# Tuning a nanobody against a helical patch on an HxlR family regulator

A leucine on one of the target's helices stood out at this site, with the starting nanobody's CDR1 loop gathered around it. More leucines lay nearby, bordered by arginine and lysine side chains. The target was an HxlR family DNA-binding transcriptional regulator from Actinomycetes.

Target sequence: MPHRELDVDSLRPYCPYYAAAMDMLGRRWAATVLRALLGGATRFSDIAGAVPGMTDKLLSQRLKDLEADGLVERSVQPTTPVRIEYRLTPKGAALGKVLLELNRWALEWVELPADR

Starting nanobody: EVQLVESGGGLVQPGGSLRLSCAASGFTFSIFYMSWVRQAPGKGLEWIGRIWDDGSTKYNPSLKSLVTISRDNSKNTLYLQMNSLRAEDTATYYCARGDILGEPNPEDELEDLDYWGQGTTVTVSS

Folding the sequences together gives this model.
């Protein structure tokens, strides 16, 4: 009986798409890297400076993940020395409104510990 | 590179009108709130108003009747329309970007402005 397996595409539309989006954004530092790019960072060192608790190894992996997800593109500028730039694709830039609304919610509802 | 470039300043007669523009580049303009700020010669910075990503605005109550802030997210451009100008409106006018993470502070509307243009000078004189 070839159709006993559920067709994932026949499930309620937002369930599999929501899960995939959460896999993209839920990796440690992934949303934070996207916010740096939304603010205008383009070079590896600039992104790393915006997130001082993230190691270079992890930043490199996150940028590869975001590139594989179609959110970020990497370009090589023909300069001396060669310049590597990262920027948001249209798909990645469209997440700006999502991150803005998350930030608005967080400002209203999240309480941070006193200075530690 | 984040850039904000104001234009449209110049000499205008009392009672005149002027529209300033601010061209933004190097960041995703459409999600940031933006402000206009001015500095008259020998005076401190005076916040004029703020426009959110959706076009809603808040103004300095003392300037509310004289100014209108608008934006065109498709052109990455912020505008300041000024009417009924007087000599006291002579100043350098700056556009500035709101920090997306910051919460506006009504007691210090300048607190979370992280990038500023170089300014454009408006002189109101007969």
């Amino acid at each position: 009986m070839p159709h006993r397996e559920l067709d994932v595409d026949s499930l309620r539309p937002y369930c599999p798409y929501y899960a995939a989006a959460m896999d993209m954004l839920g990796r440690r530092w992934a949303a934070t890297v996207l916010r740096a790019l939304l603010g205008g960072a383009t070079r590896f060192s600039d992104i790393a400076g915006a997130v001082p608790g993230m190691t270079d190894k992890l930043l490199s992996q996150r940028l590869k993940d975001l590139e594989a997800d179609g959110l970020v593109e990497r370009s090589v500028q023909p300069t001396t020395p060669v310049r590597i730039e990262y920027r948001l694709t249209p798909k990645g830039a469209a997440l700006g409104k999502v991150l803005l609304e998350l930030n608005r919610w967080a400002l209203e509802w999240v309480e941070l510990p006193a200075d530690r | 590179e984040v850039q904000l470039v104001e234009s449209g300043g110049g000499l205008v007669q009392p009672g005149g009108s002027l529209r300033l523009s601010c061209a933004a580049s190097g960041f995703t303009f459409s999600i940031f709130y933006m402000s206009w700020v001015r500095q008259a010669p020998g005076k401190g910075l005076e916040w004029i108003g703020r426009i959110w990503d959706d076009g809603s605005t808040k103004y300095n109550p003392s300037l509310k009747s004289l100014v209108t802030i608008s934006r065109d997210n498709s052109k990455n451009t912020l505008y300041l329309q000024m009417n009924s100008l007087r000599a006291e409106d002579t100043a350098t006018y700056y556009c500035a970007r709101g920090d997306i993470l910051g919460e506006p502070n009504p007691e210090d509307e300048l607190e979370d402005l992280d990038y500023w243009g170089q300014g454009t000078t408006v002189t109101v004189s007969s």

All structures and binding outcomes here were computer predictions based on a modelled interface, not measurements. Numbering runs sequentially along each chain, without an antibody scheme. Each trial was built on and compared with the best design so far, called the baseline.

## The rim around the target's Leu38 and Gly39

The first trial swapped the binder's Arg97 to Ser in CDR3, where the arginine had hydrogen bonded to the backbone of target Gly39. The variant ranked worse. It had no reliable pose, but serine was probably too short to reach that backbone.

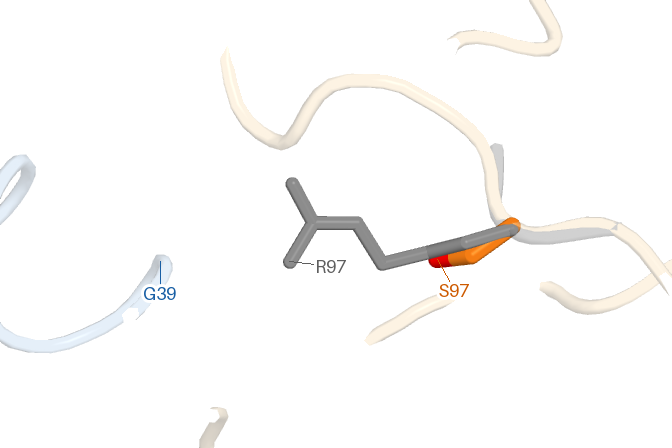
Binder Arg97 to Ser, overlaid on the earlier pose beside target Gly39, with the old side chain gray, the new one orange and the target blue. Dashes in these pictures mark polar contacts in a single prediction; the text goes by what most predictions agree on, which may be fewer bonds.

Next came Thr28 to Met in CDR1 with Asp53 to Gln in CDR2. The threonine had rested against target Leu38 and shared a backbone hydrogen bond with it, while the aspartate had formed salt bridges with target Lys97 and Arg104. The pair was expected to reduce affinity. The new contacts were uncertain, and although losing the negative charge was a plausible cost, neither swap was tested alone.

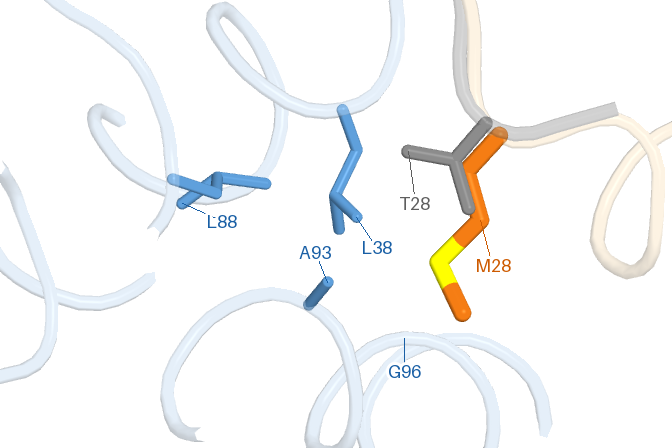
Binder Thr28 to Met, with target Leu38, Leu88, Ala93 and Gly96.

Gly26 to Leu in CDR1 was paired with Leu101 to Gly in CDR3. The original glycine had grazed target Gly39 and Gly40, and the original leucine had leaned on target Arg35. This design also ranked worse and could not be placed with confidence. Lost packing in CDR3 or crowding in CDR1 could have been responsible.

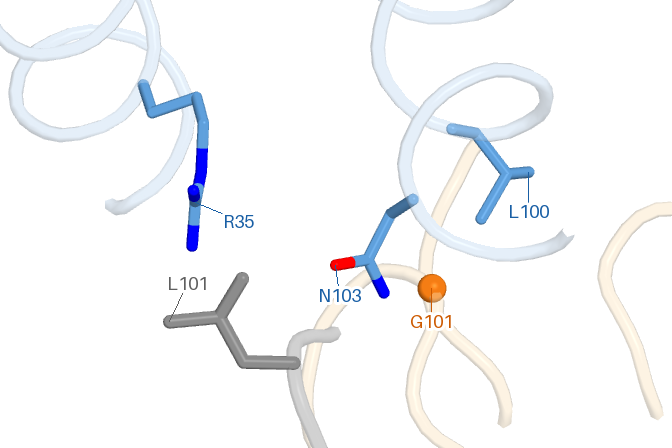
Binder Leu101 to Gly, overlaid on the earlier pose near target Arg35, Leu100 and Asn103.

Swapping Ile31 to Glu changed a CDR1 residue that had nestled against target Leu38, Gly96 and Lys97. Predicted affinity fell. No dependable pose emerged, but the result suggested that a carboxylate suited this largely nonpolar spot poorly, even beside a lysine.

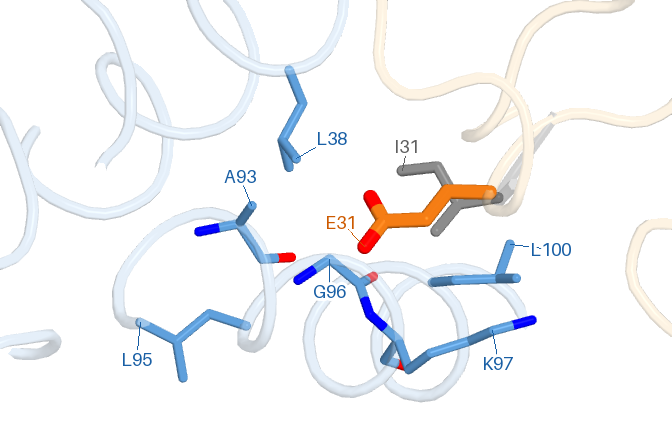
Binder Ile31 to Glu, overlaid on the earlier pose among target Leu38, Gly96, Lys97 and Leu100.

## CDR3 and the target's helical face

The binder's Gly102, which had only brushed target Leu107, was swapped to Phe. The result ranked worse than the baseline, still the starting design, and its binding mode was unresolved. An aromatic ring may have been hard to fit at this point in the loop.

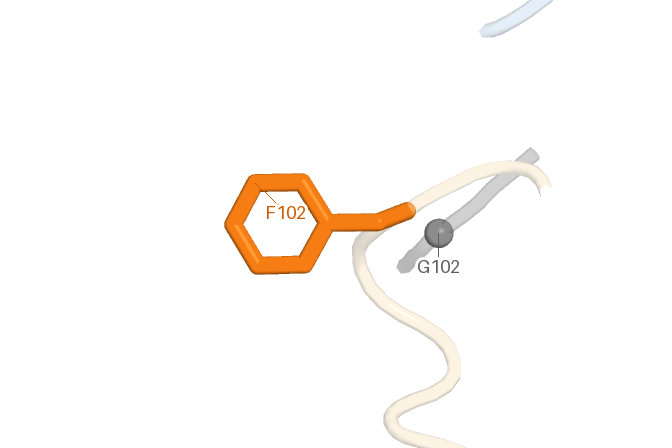
Binder Gly102 to Phe, with no target residue close enough to draw.

Another CDR3 trial combined Ile100 to Asn with Leu101 to Trp. The isoleucine had lain against target Leu100, its backbone hydrogen bonding to target Asn103, and the leucine had contacted target Arg35. Together the swaps were expected to enhance affinity greatly, and both entered the baseline.

The binder's Asn100 still touched target Leu100, though without the hydrogen bond in this model. Its Trp101 spread across target Arg35, Leu38, Leu99, Leu100 and Asn103. A broad indole ring can cover leucines and the aliphatic stem of an arginine at once, so extra burial was a likely reason, although the trial did not separate the swaps.

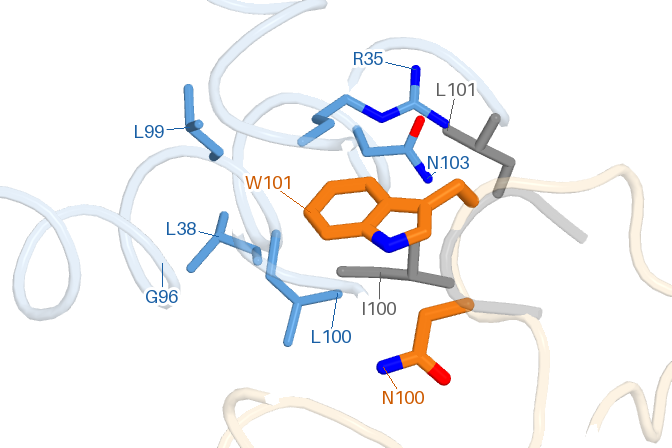
Binder Leu101 to Trp and Ile100 to Asn, with target Arg35, Leu38, Leu99, Leu100 and Asn103.

Ile31 to Gly, Phe32 to Leu and Asn100 to Arg were then made together. The isoleucine had touched target Leu38, Gly96 and Lys97, the phenylalanine target Leu38 and Gly39, and the asparagine target Leu100. The combination ranked far worse, leaving no trustworthy pose. Smaller CDR1 side chains may have uncovered the target's Leu38, and the arginine added positive charge near an already basic surface.

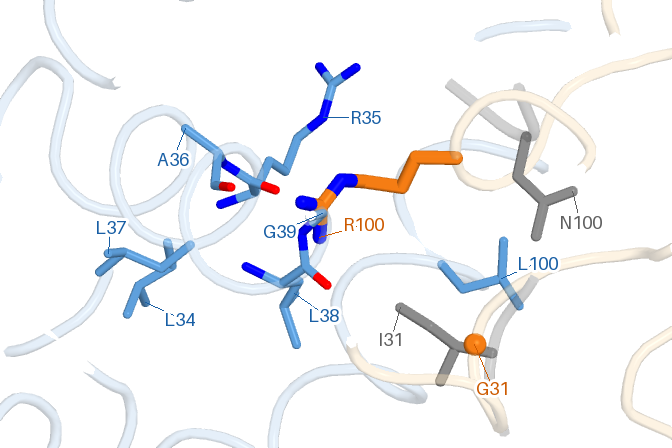
Binder Asn100 to Arg and Ile31 to Gly, overlaid on the earlier pose near target Arg35, Leu38, Gly39 and Leu100.

The next swaps were Gly98 to Ile, Asp108 to Asn and Asp112 to Asn, all at CDR3 positions without lasting target contact. This design ranked better and became the baseline. The new residues made no consistent contact either, but the binder's Tyr33 now met target Leu100 and hydrogen bonded to target Arg104. A change in loop shape might have helped indirectly, though the contacts did not show which swap mattered.

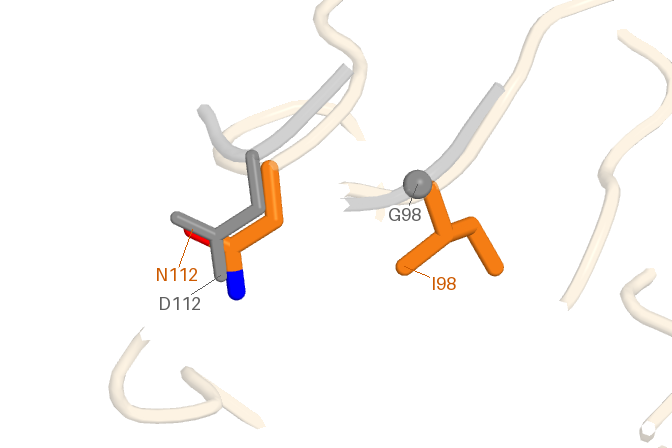
Binder Gly98 to Ile and Asp112 to Asn, with no target residue within drawing range.

Arg97 to Gln came with Gly102 to Tyr and Glu103 to Met. The arginine had bonded to the backbone of target Gly39, while the other two had skimmed target Leu107. A large loss of affinity was predicted, with no clear pose. Replacing the arginine and putting a ring at binder position 102 each echoed an earlier setback, so either could have contributed.

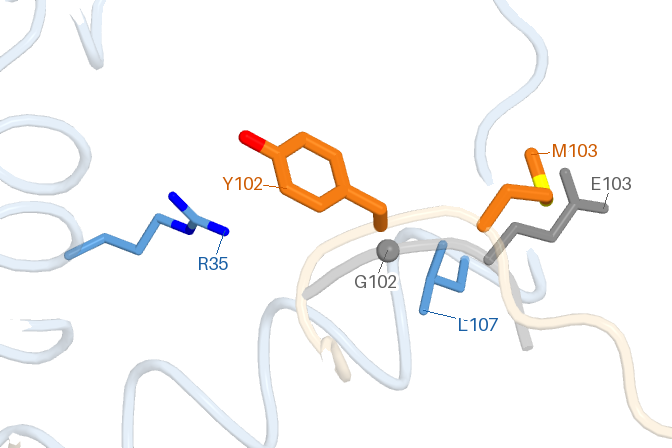
Binder Gly102 to Tyr and Glu103 to Met, with target Arg35 and Leu107.

Trp101 to Asp was tried alone. The tryptophan had covered target Arg35, Leu38, Leu99, Leu100 and Asn103, with a hydrogen bond from its backbone to that asparagine. The swap was expected to reduce affinity sharply. The model could not settle on a pose, and a small charged group was presumably a poor cover for leucines, despite the arginine nearby.

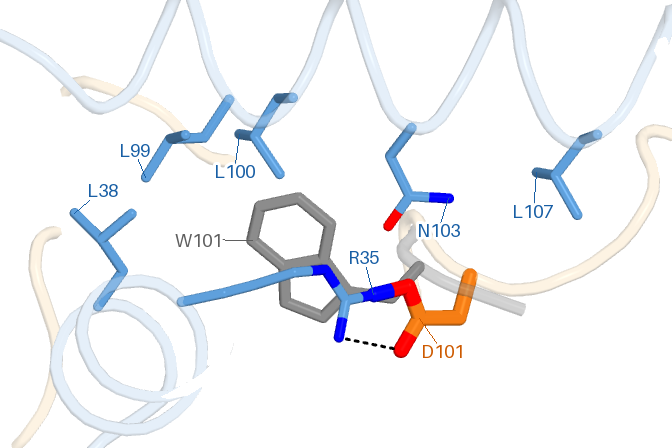
Binder Trp101 to Asp, with target Arg35, Leu38, Leu99, Leu100, Asn103 and Leu107.

## The loops between the target's Lys97 and Arg35

Ile31 to Val was combined with Gly102 to Gln. The isoleucine had sat against target Leu38, Gly96 and Lys97, and the glycine had made glancing contact with target Leu107. The pair ranked better, and both swaps were carried forward.

Valine kept the contacts with target Gly96 and Lys97 but gave up Leu38, while glutamine only grazed target Arg35 and Leu107. These contacts did not explain the gain. They did suggest that binder position 31 accepted a smaller hydrophobe and that position 102 did not require glycine.

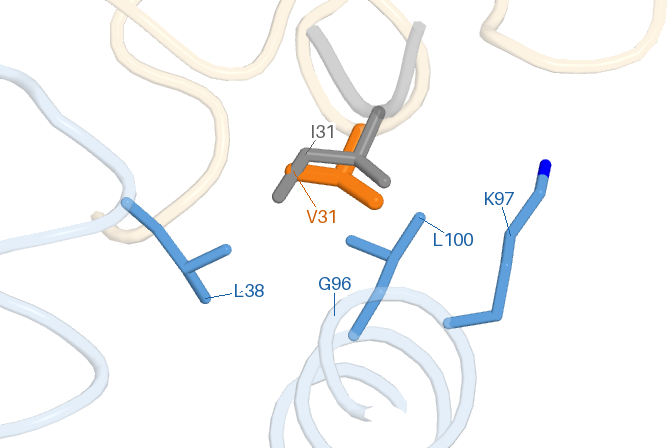
Binder Ile31 to Val, with target Leu38, Gly96, Lys97 and Leu100.

A trial spanning all three loops swapped Phe27 to Arg, Asp53 to Asn and Glu103 to Asp. The phenylalanine had lain over target Gly39, and the glutamate had scarcely reached target Leu107. The aspartate had paired with target Lys97 and Arg104 and touched Leu100. The variant ranked far worse and gave no credible pose. Losing the salt bridges was again a possible cause, as was trading a flat ring for a positive charge.

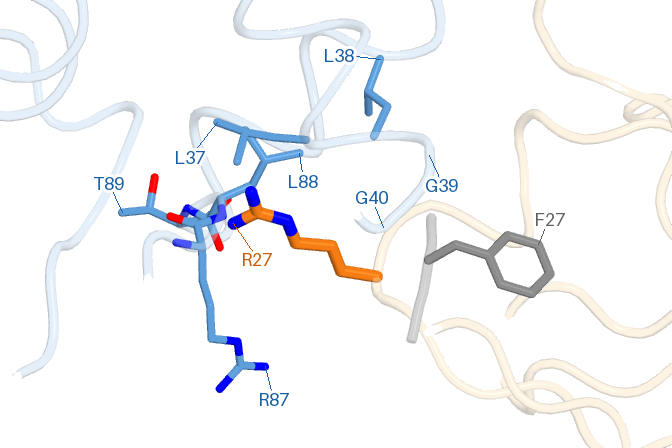
Binder Phe27 to Arg, overlaid on the earlier pose near target Leu38, Gly39, Gly40, Arg87 and Leu88.

Gly26 to Ser was then paired with Trp101 to Asp. The glycine had lightly touched target Gly39 and Gly40. The tryptophan had covered its usual patch, with its backbone now bonded to target Arg35. Expected affinity dropped steeply, and the new contacts could not be assigned. Since the aspartate swap had done similar harm alone, it was probably enough to account for this result.

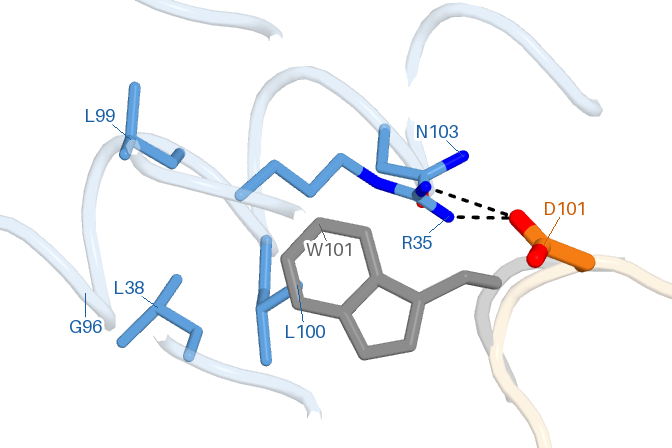
Binder Trp101 to Asp, with target Arg35, Leu38, Gly96, Leu99, Leu100 and Asn103.

In CDR2, Trp52 to Ser replaced a residue with no persistent target contact. The swap was expected to enhance affinity and joined the baseline. Serine did not engage the target either, but the backbone of binder Ser30 gained a hydrogen bond to target Lys97. A backbone hydrogen bond to target Asn103, which binder Asn100 had regained by then, passed to binder Trp101. Removing the bulky ring may have let the neighboring loops settle differently.

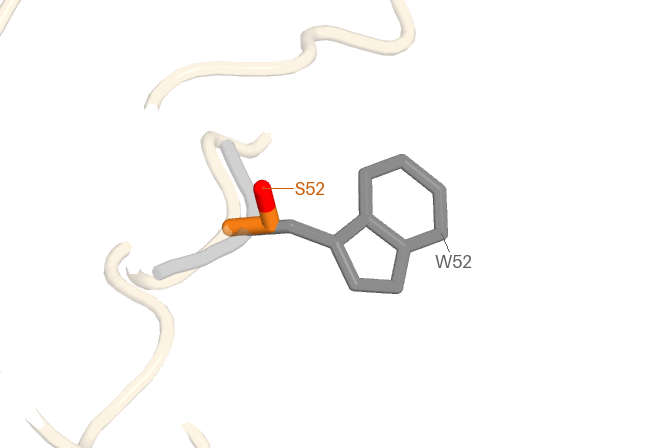
Binder Trp52 to Ser, with no target residue near enough to show.

Trp101 to Val replaced the binder's ring over target Arg35, Leu38, Leu99, Leu100 and Asn103 with a small branched side chain. It ranked far worse. There was no firm pose to inspect, but hydrophobicity alone appeared insufficient, probably because valine lacked the reach to span the patch.

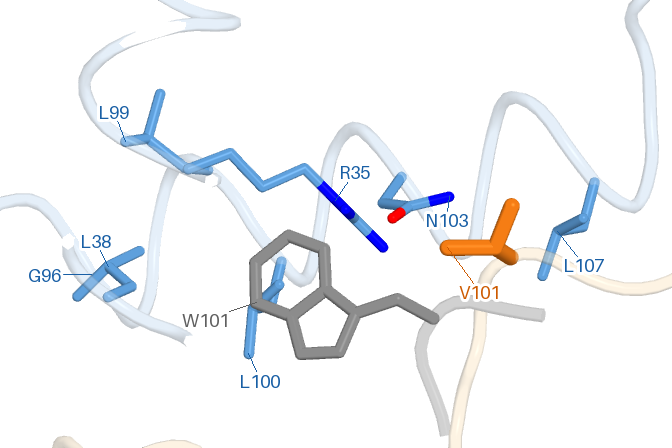
Binder Trp101 to Val, with target Arg35, Leu38, Leu99, Leu100, Asn103 and Leu107.

## The interface as a whole

The best design ranked far better than the start and had a confidently predicted interface. It carried Ile31 to Val, Trp52 to Ser, Gly98 to Ile, Ile100 to Asn, Leu101 to Trp, Gly102 to Gln, Asp108 to Asn and Asp112 to Asn.

Final nanobody: EVQLVESGGGLVQPGGSLRLSCAASGFTFSVFYMSWVRQAPGKGLEWIGRISDDGSTKYNPSLKSLVTISRDNSKNTLYLQMNSLRAEDTATYYCARIDNWQEPNPENELENLDYWGQGTTVTVSS

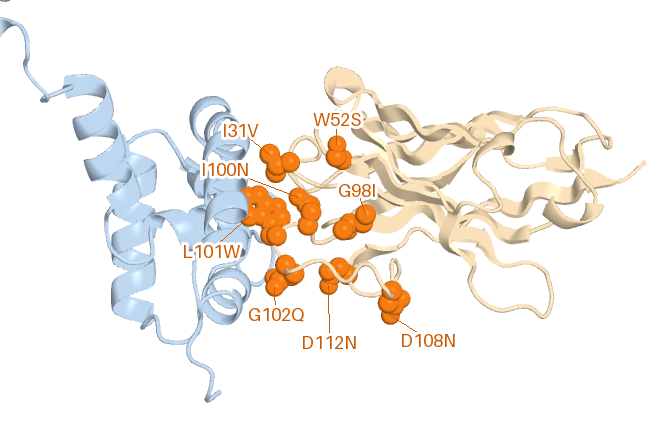
The whole final complex, with the target pale blue, the binder pale orange and side chains that differ from the start as orange spheres.

The predictions favored a large aromatic side chain at binder position 101, where tryptophan covered the target's leucines between Arg35 and Asn103. They also favored a long hydrogen bond donor, the binder's Arg97, reaching the backbone of target Gly39, and a branched hydrophobe at binder position 31. In CDR1, Phe27, Thr28 and Phe32 lined the target's Leu38 and Gly39, though none was tested alone.

Around this core, acidic and polar groups met the basic rim. Binder Asp53 paired with target Lys97 and Arg104, binder Asp99 paired with target Arg35, and binder Tyr33 hydrogen bonded to target Arg104. Positions just outside the contact surface also offered predicted gains. The changes to avoid in the binder were a small residue at 101, a short one at 97 and an acid at 31, along with aromatic rings at 102 and, less certainly, loss of the negative charge at 53.